A minibinder against a ribosomal-protein-alanine N-acetyltransferase

The starting design was a 94-residue minibinder, modelled with its N-terminal loop and two helices lying against the ribosomal-protein-alanine N-acetyltransferase of an Acetobacteraceae bacterium. Every structure and outcome described here was computed, and none was measured.

Target: MILKSEVEKEKRIMRPICMAHVPLLALIDEKCFASDLCWSADLFRSVLETGGWGEFLMLAEMPIGFYLCRSVAGETEILTLGILPEFQGKGLGKYLMESLFKGAKSYKAEEIFLEVEESNFAARRLYQNSGFKILGRRADYYGKGRDAFVMGFRPVWPE

Starting design: VRKLFEEKKKKDKKKKKDKKDDKEKRTEKKIKELKEAVKKEDDLEILEEQYREVKFLVKLLEGDGDLSDKIRKLLKEVLKVIKKKLKKLKKKKK

Predicted structure:
Amino acid sequence: MILKSEVEKEKRIMRPICMAHVPLLALIDEKCFASDLCWSADLFRSVLETGGWGEFLMLAEMPIGFYLCRSVAGETEILTLGILPEFQGKGLGKYLMESLFKGAKSYKAEEIFLEVEESNFAARRLYQNSGFKILGRRADYYGKGRDAFVMGFRPVWPE
Amino acid sequence: VRKLFEEKKKKDKKKKKDKKDDKEKRTEKKIKELKEAVKKEDDLEILEEQYREVKFLVKLLEGDGDLSDKIRKLLKEVLKVIKKKLKKLKKKKK
């Protein structure tokens, strides 16, 4: 049982995702995304096997969120980012993004990209506040009438 | 955010009942995959993490009212397997 007030007081830890975590990750994913958007455990495994990287967001040793990225030749793509519904709206998305940027810096990212559903205003605001801007739109990407924005960010890494 | 890979959107039917049954079957499959992964895992620290995480999943699913008797039974089986393996592995370390 997790008390909501404990979220603000608990130590936030980022834990790298490895292959052993894939079955757990797939179960958490089901709580974060609608059934037509869920990834299978096999898909998570494939992403990690082909050089994907990411972290769990841990609160009190419990995985309550995650992100996965792929990096090639100075480009980093955010493939997925999710926080359990019970923990949304508490500033944890910003914390996730900060850790993601540290990882992207280590991969020497010159540009970071993502796709986000047009109607996902909370996620779009998180990315805009993190420096992302809309670069384009993909019609019907998530299904008929469900467009995606392509958002991008060109970081200037501090020393 | 969710990147789509080799995806063809299935044509929807809008029966909520059918949608819920499909979700339970997906969850069931993933728990069975977790059980098999636990059986093959020999790293003590990973198994200890998995034990805590599965206990968390039980609480998470009970809180949503999503936890059927079948799903609860499967998760308890995973916990039993992990606990048995932890006991065995700790003996070998001596």

In the binder's loop, Val1 packed against target Leu81, Leu114 and Tyr127, while Arg2 formed a salt bridge with target Asp29 and Lys3 did so with target Glu77 and Glu115. The binder's second and third helices covered target Pro23, Leu24 and Leu27, with charged contacts nearby. Each variant was compared with the best design so far, called the reference.

The first variant combined V1A, F5W and E49Q and was predicted to be deleterious. It could not be placed on the target with confidence. The changes shortened a well-packed valine, enlarged a ring beside target Trp39 and removed a charge paired with target Arg15, and any of them could have contributed.

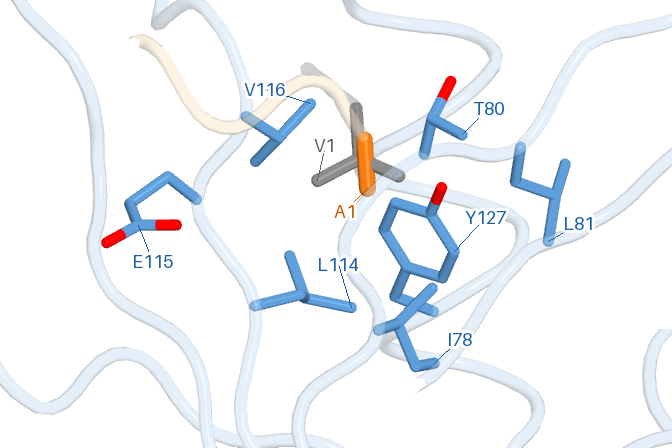
V1A near target Leu81, Leu114 and Tyr127, with the old side chain gray, the new one orange and target residues blue. The close-ups each come from a single predicted structure, whose polar contacts are dashed; the discussion ignores those that don't recur across predictions.

E53T came out far ahead in the prediction. Binder Glu53 had bridged to target Arg15 while lying against target Leu24 and Pro63. Threonine gave up the bridge but kept the packing, and binder Glu49 gained a hydrogen bond to target His21. A small, uncharged residue probably suited this nonpolar patch better than a carboxylate, which is costly to strip of water. This variant became the reference.

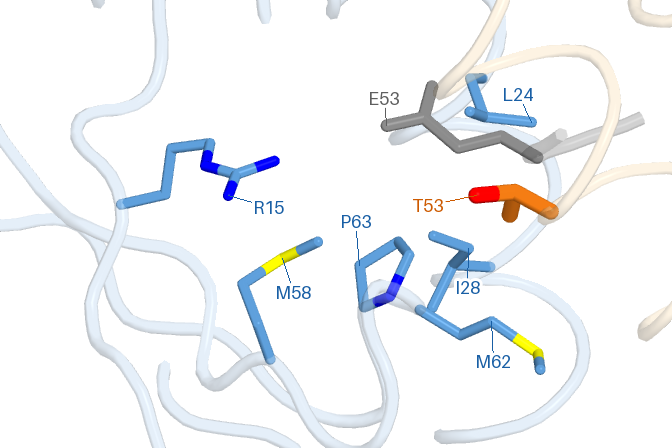
E53T with target Arg15, Leu24 and Pro63.

L61K was expected to hurt. Binder Leu61 had rested against target Lys31, whereas the lysine found no stable partner, and binder Asp64 lost its salt bridge to that same target residue. Repulsion between the lysines was a plausible cause.

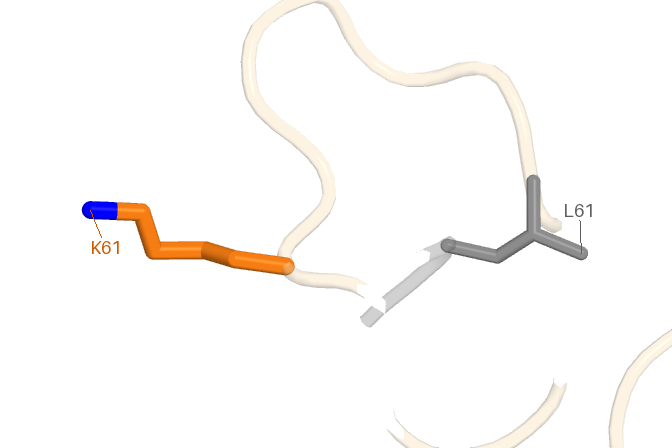
L61K, with the old binder laid onto the new pose and no target residue near enough to draw.

F5R was predicted to be neutral. Binder Phe5 had packed on target Trp39 and Leu43, but arginine lay against target Leu79 instead. The pose shifted and binder Val1 lost part of its packing, so a similar outcome concealed a different arrangement.

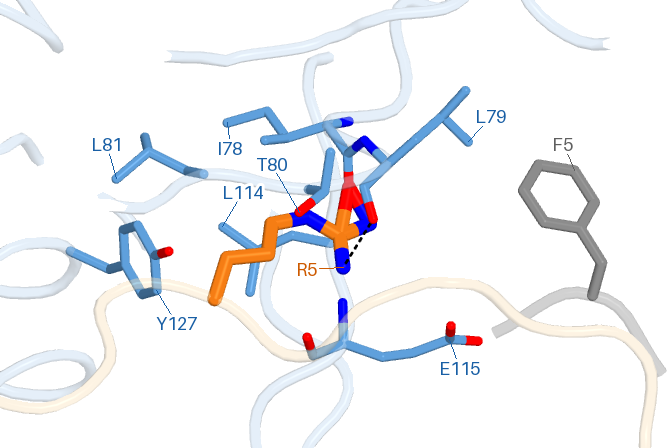
F5R near target Leu79, Thr80 and Leu81, with the old binder laid onto the new pose.

With L34E, the prediction fell far behind. Binder Leu34 had covered target Pro23, Leu24 and Leu27. Glutamate lost Leu27, and although it hydrogen-bonded to the backbone of Leu24, this apparently did not repay the cost of putting a charge on a hydrophobic surface.

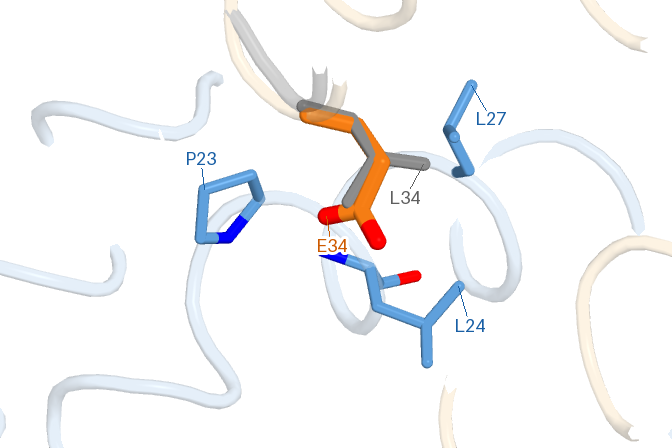
L34E with target Pro23, Leu24 and Leu27.

Together, I31H, E33Q and L57V were predicted to be strongly deleterious. Binder His31 failed to keep isoleucine's contact with target Leu27, and Val57 no longer reached target Leu24 or Leu27, which leucine had grazed. Binder Gln33 removed a like-charge pairing with target Asp42. Thinner coverage of the target's leucines may have outweighed that relief, though no change was isolated.

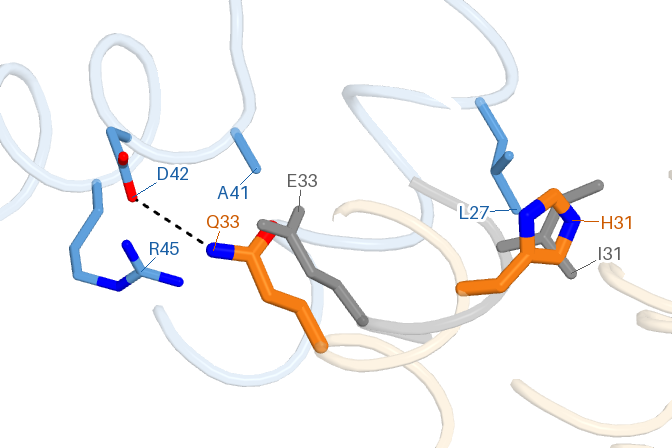
E33Q and I31H with target Leu27, Ala41, Asp42 and Arg45.

A variant carrying R2S, K19Y and Q50R came out behind in the prediction. Serine lost binder Arg2's salt bridge to target Asp29 and its packing on target Phe33 and Trp39. The pose moved, and binder Val1 loosened. Binder position 19 still had no steady contact and position 50 kept its hydrogen bond to the backbone of target Ala20, leaving R2S the likeliest, though unproven, cause.

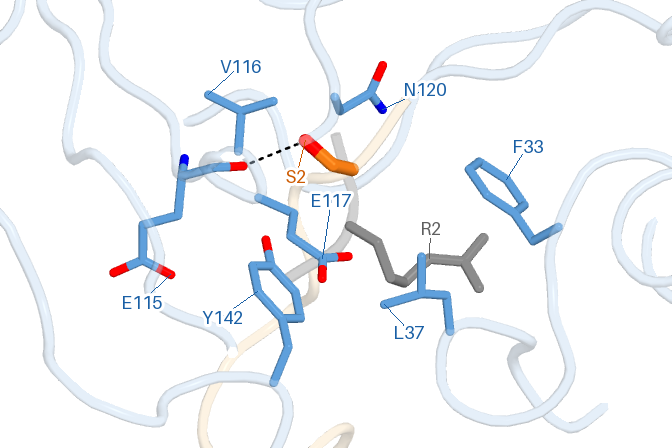
R2S with target Phe33, Leu37, Glu115 and Tyr142.

The combination of V1Y, K19L and R26Y was expected to hurt greatly. Binder Tyr1 kept valine's backbone pairing with target Leu81 but left target Leu114 and Tyr127 for Phe33 and Ala123. Binder Leu19 only brushed the target, while Tyr26 gained packing on target Glu30 and Cys38. The ring at position 1 may have been too large for valine's site, but the effects could not be separated.

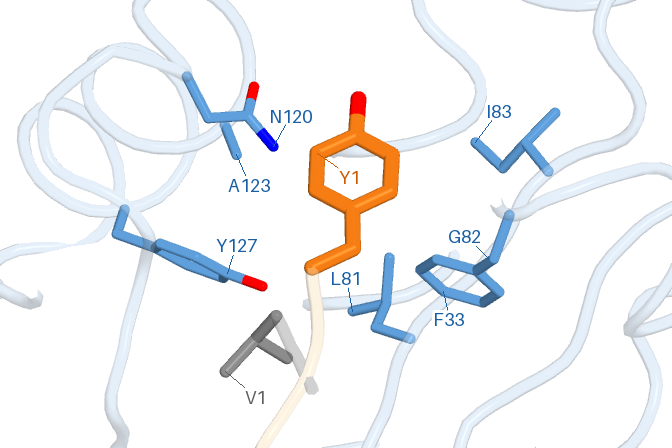
V1Y with target Phe33, Leu81, Ala123 and Tyr127.

L60M was predicted to be deleterious. Binder Leu60 had packed on target Leu84 and Glu86, and methionine retained only Glu86. Despite contacts gained elsewhere, the branched leucine seemed to fit better than the more flexible chain.

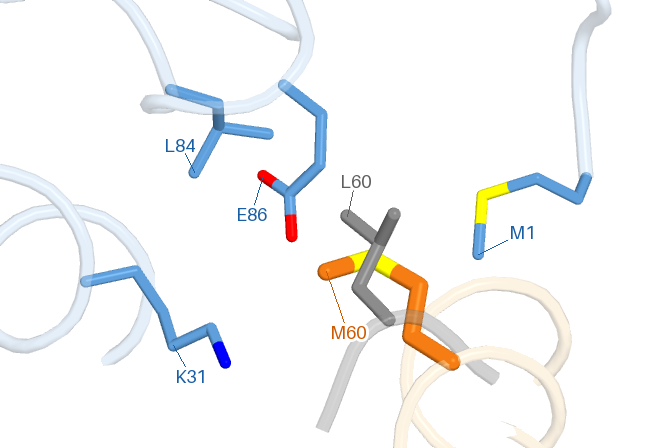
L60M with target Lys31, Leu84 and Glu86.

L4R, F5V and E41W together left the prediction about level. Binder Arg4 kept the backbone hydrogen bond to target Tyr141 but lost packing on Tyr142, and binder Val5 held target Trp39 but not Leu43. Binder Trp41 settled on target Ala20, which glutamate had scarcely reached. Gains and losses may have cancelled.

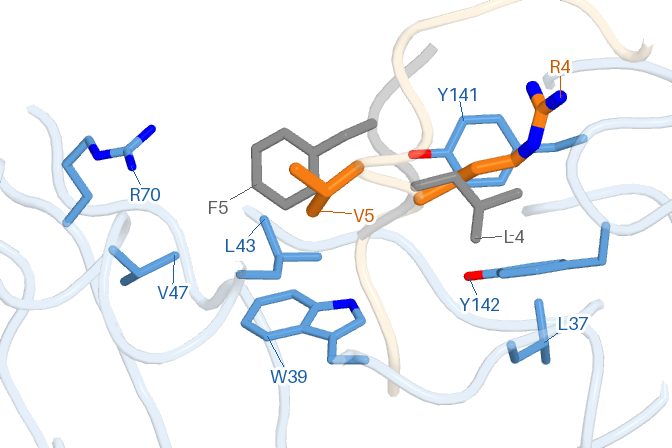
F5V and L4R with target Trp39, Leu43, Tyr141 and Tyr142.

R26T was expected neither to help nor to hurt. Binder Arg26 had only skimmed target Glu30 and Ser35, and threonine still skimmed Glu30, so little appeared to be at stake.

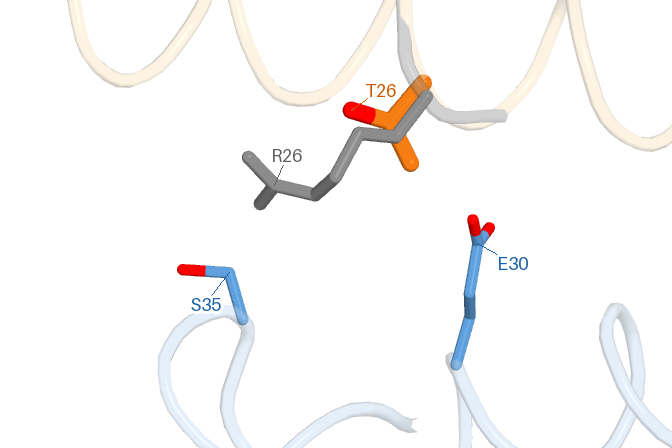
R26T with target Glu30 and Ser35.

The set L4F, E41D and L57R came out far behind in the prediction. No reliable pose emerged, so the new contacts were unknown. Binder Leu4 had packed on target Tyr141 and Tyr142, and Glu41 had been marginal. Arginine at binder position 57 would have brought a charge toward target Leu24 and Leu27, a plausible but untested explanation.

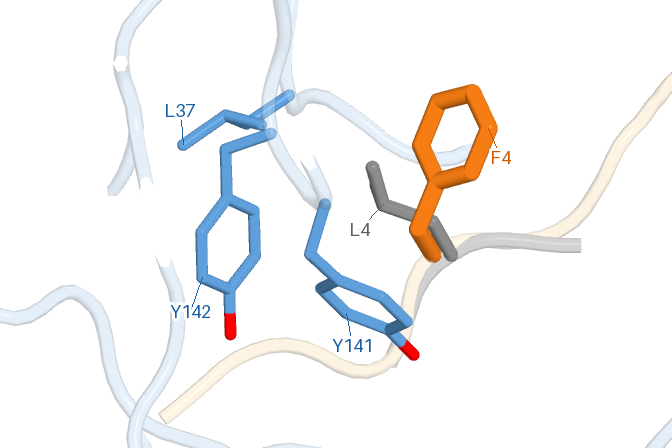
L4F with target Leu37, Tyr141 and Tyr142.

K9N was predicted to be neutral. Asparagine gave up binder Lys9's packing on target Tyr141, suggesting that this contact contributed little.

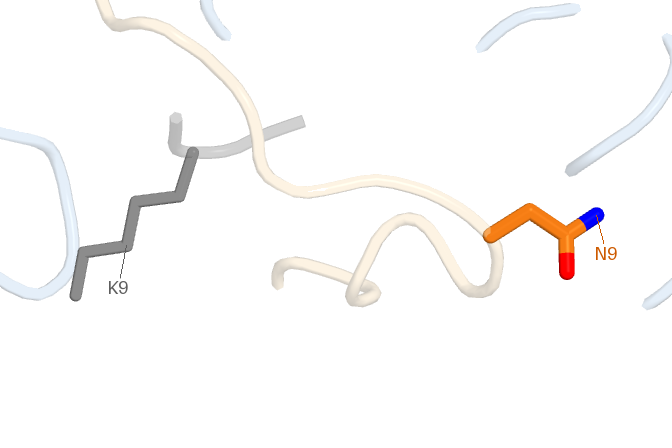
K9N, with the old binder laid onto the new pose and no target residue within drawing range.

F5L likewise made little difference to the prediction. Leucine made no lasting contact where binder Phe5 had met target Trp39 and Leu43. As with arginine and valine, the ring appeared dispensable.

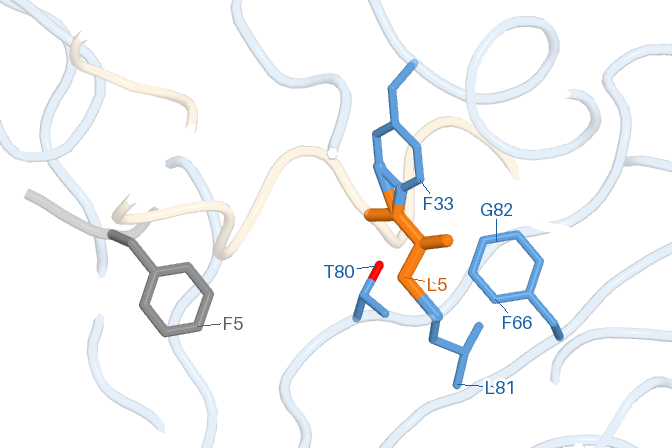
F5L near target Phe33, Thr80 and Leu81, with the old binder laid onto the new pose.

For R2K, the predicted effect was neutral. Lysine preserved binder Arg2's salt bridge to target Asp29, its hydrogen bond to target Thr80 and its packing on target Phe33 and Trp39. Either long, positive side chain seemed able to serve.

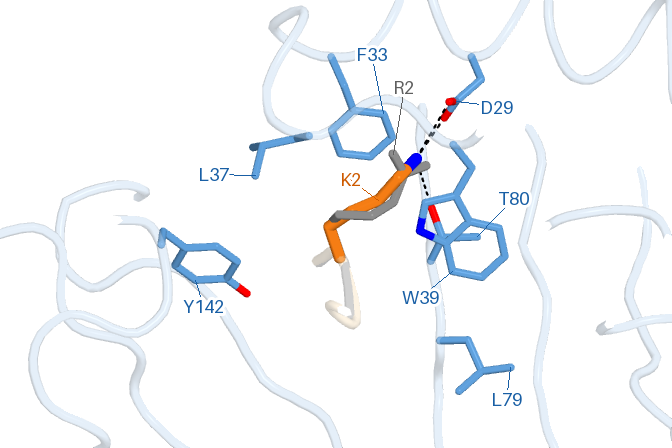
R2K with target Asp29, Phe33, Trp39 and Thr80.

R52F was predicted to be beneficial. Binder Arg52 had bridged to target Glu61 but also sat close to the like charge of target Arg15. In a shifted pose, phenylalanine packed against target Arg15, His21, Leu24, Phe56, Met58 and Pro63. Removing the repulsion and filling a largely nonpolar site probably outweighed the lost bridge and the contacts shed by the binder's second helix. This variant became the reference.

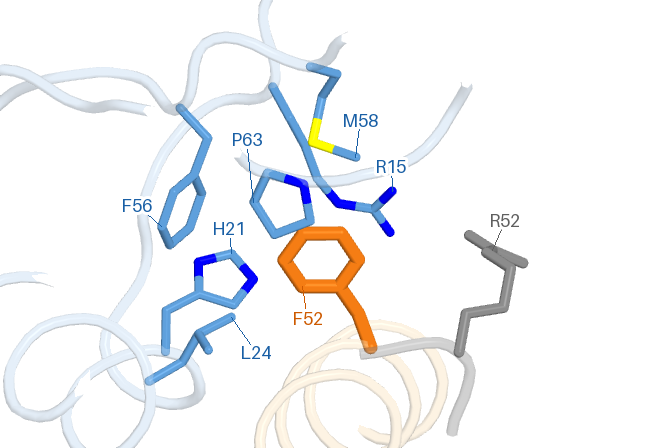
R52F with target Arg15, His21, Leu24, Phe56, Met58 and Pro63, with the old binder laid onto the new pose.

L4Y, K8I and D64Q were jointly predicted to be neutral. Binder Tyr4 kept the backbone hydrogen bond to target Tyr141 but lost Tyr142, and binder Ile8 packed on target Leu37 and Leu43, where lysine had made only faint contact nearby. Binder Gln64 gave up the salt bridge to target Lys31, possibly offsetting that gain.

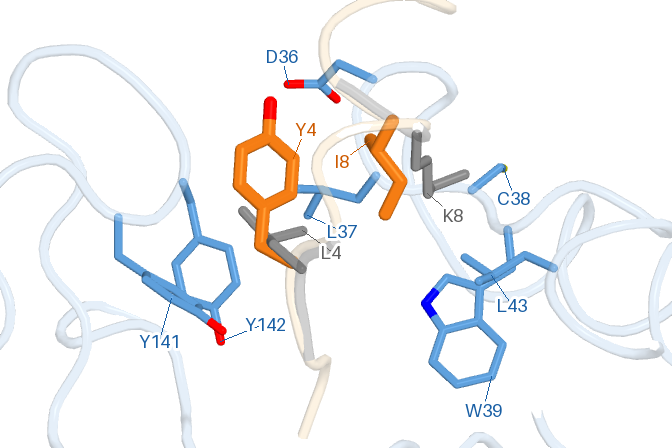
L4Y and K8I with target Leu37, Leu43, Tyr141 and Tyr142.

A variant with R2K, K10E and K30W came out ahead in the prediction. Binder Lys2 again kept arginine's main contacts, and position 10 had no steady contact before or after. Binder Lys30 had lain near the positive target Arg45, whereas tryptophan spread over target Pro23, Ala26, Leu27 and Ala41. Since R2K had been neutral on an earlier reference, K30W was the likeliest source of the gain, although it was never tested alone. All three changes were kept.

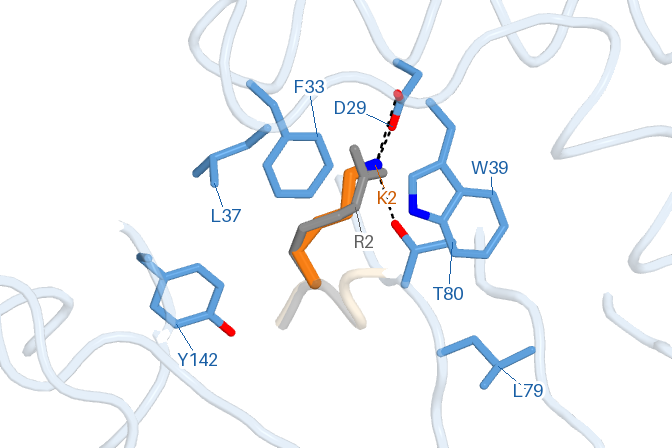
R2K with target Asp29, Phe33, Trp39 and Thr80.

That variant was the best overall. It carried R2K, K10E, K30W, R52F and E53T, had a confidently modelled interface and came out far ahead of the starting design in the prediction.

Final design: VKKLFEEKKEKDKKKKKDKKDDKEKRTEKWIKELKEAVKKEDDLEILEEQYFTVKFLVKLLEGDGDLSDKIRKLLKEVLKVIKKKLKKLKKKKK

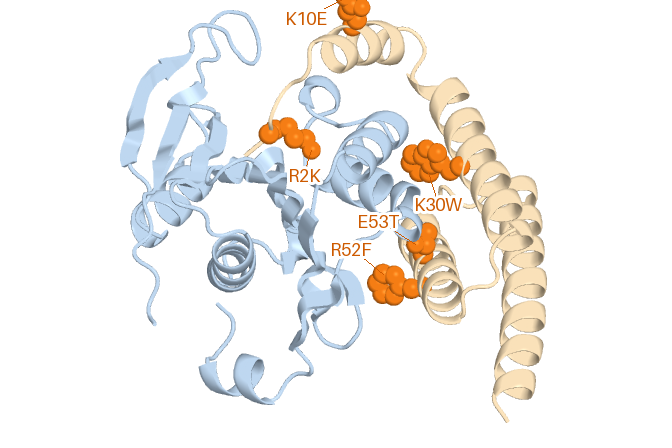
The whole final complex, with the target pale blue, the binder pale orange and side chains that differ from the start as orange spheres.

The predictions favored a binder that anchored its N-terminal loop and covered the target's hydrophobic patch with its helices. In the binder's loop, that meant valine at position 1 against target Leu114 and Tyr127, and lysine or arginine at position 2 for target Asp29. Binder Lys3 paired with target Glu77 and Glu115, though it was never varied. Binder positions 4 and 5 accepted several side chains.

On the binder's helices, the predictions favored an aromatic ring at position 52, a small uncharged residue at 53 and, less certainly, tryptophan at 30, all around target Pro23, Leu24, Leu27 and Pro63. Leucine was preferred at binder positions 34, 60 and 61, and tentatively at 57, although Leu34 was tested only in an earlier pose. The things to avoid were charges facing this patch, positive residues beside target Arg15 or Lys31, and probably a short side chain at binder position 2. In the predictions, a salt bridge was worth giving up when its replacement better suited the surrounding nonpolar surface.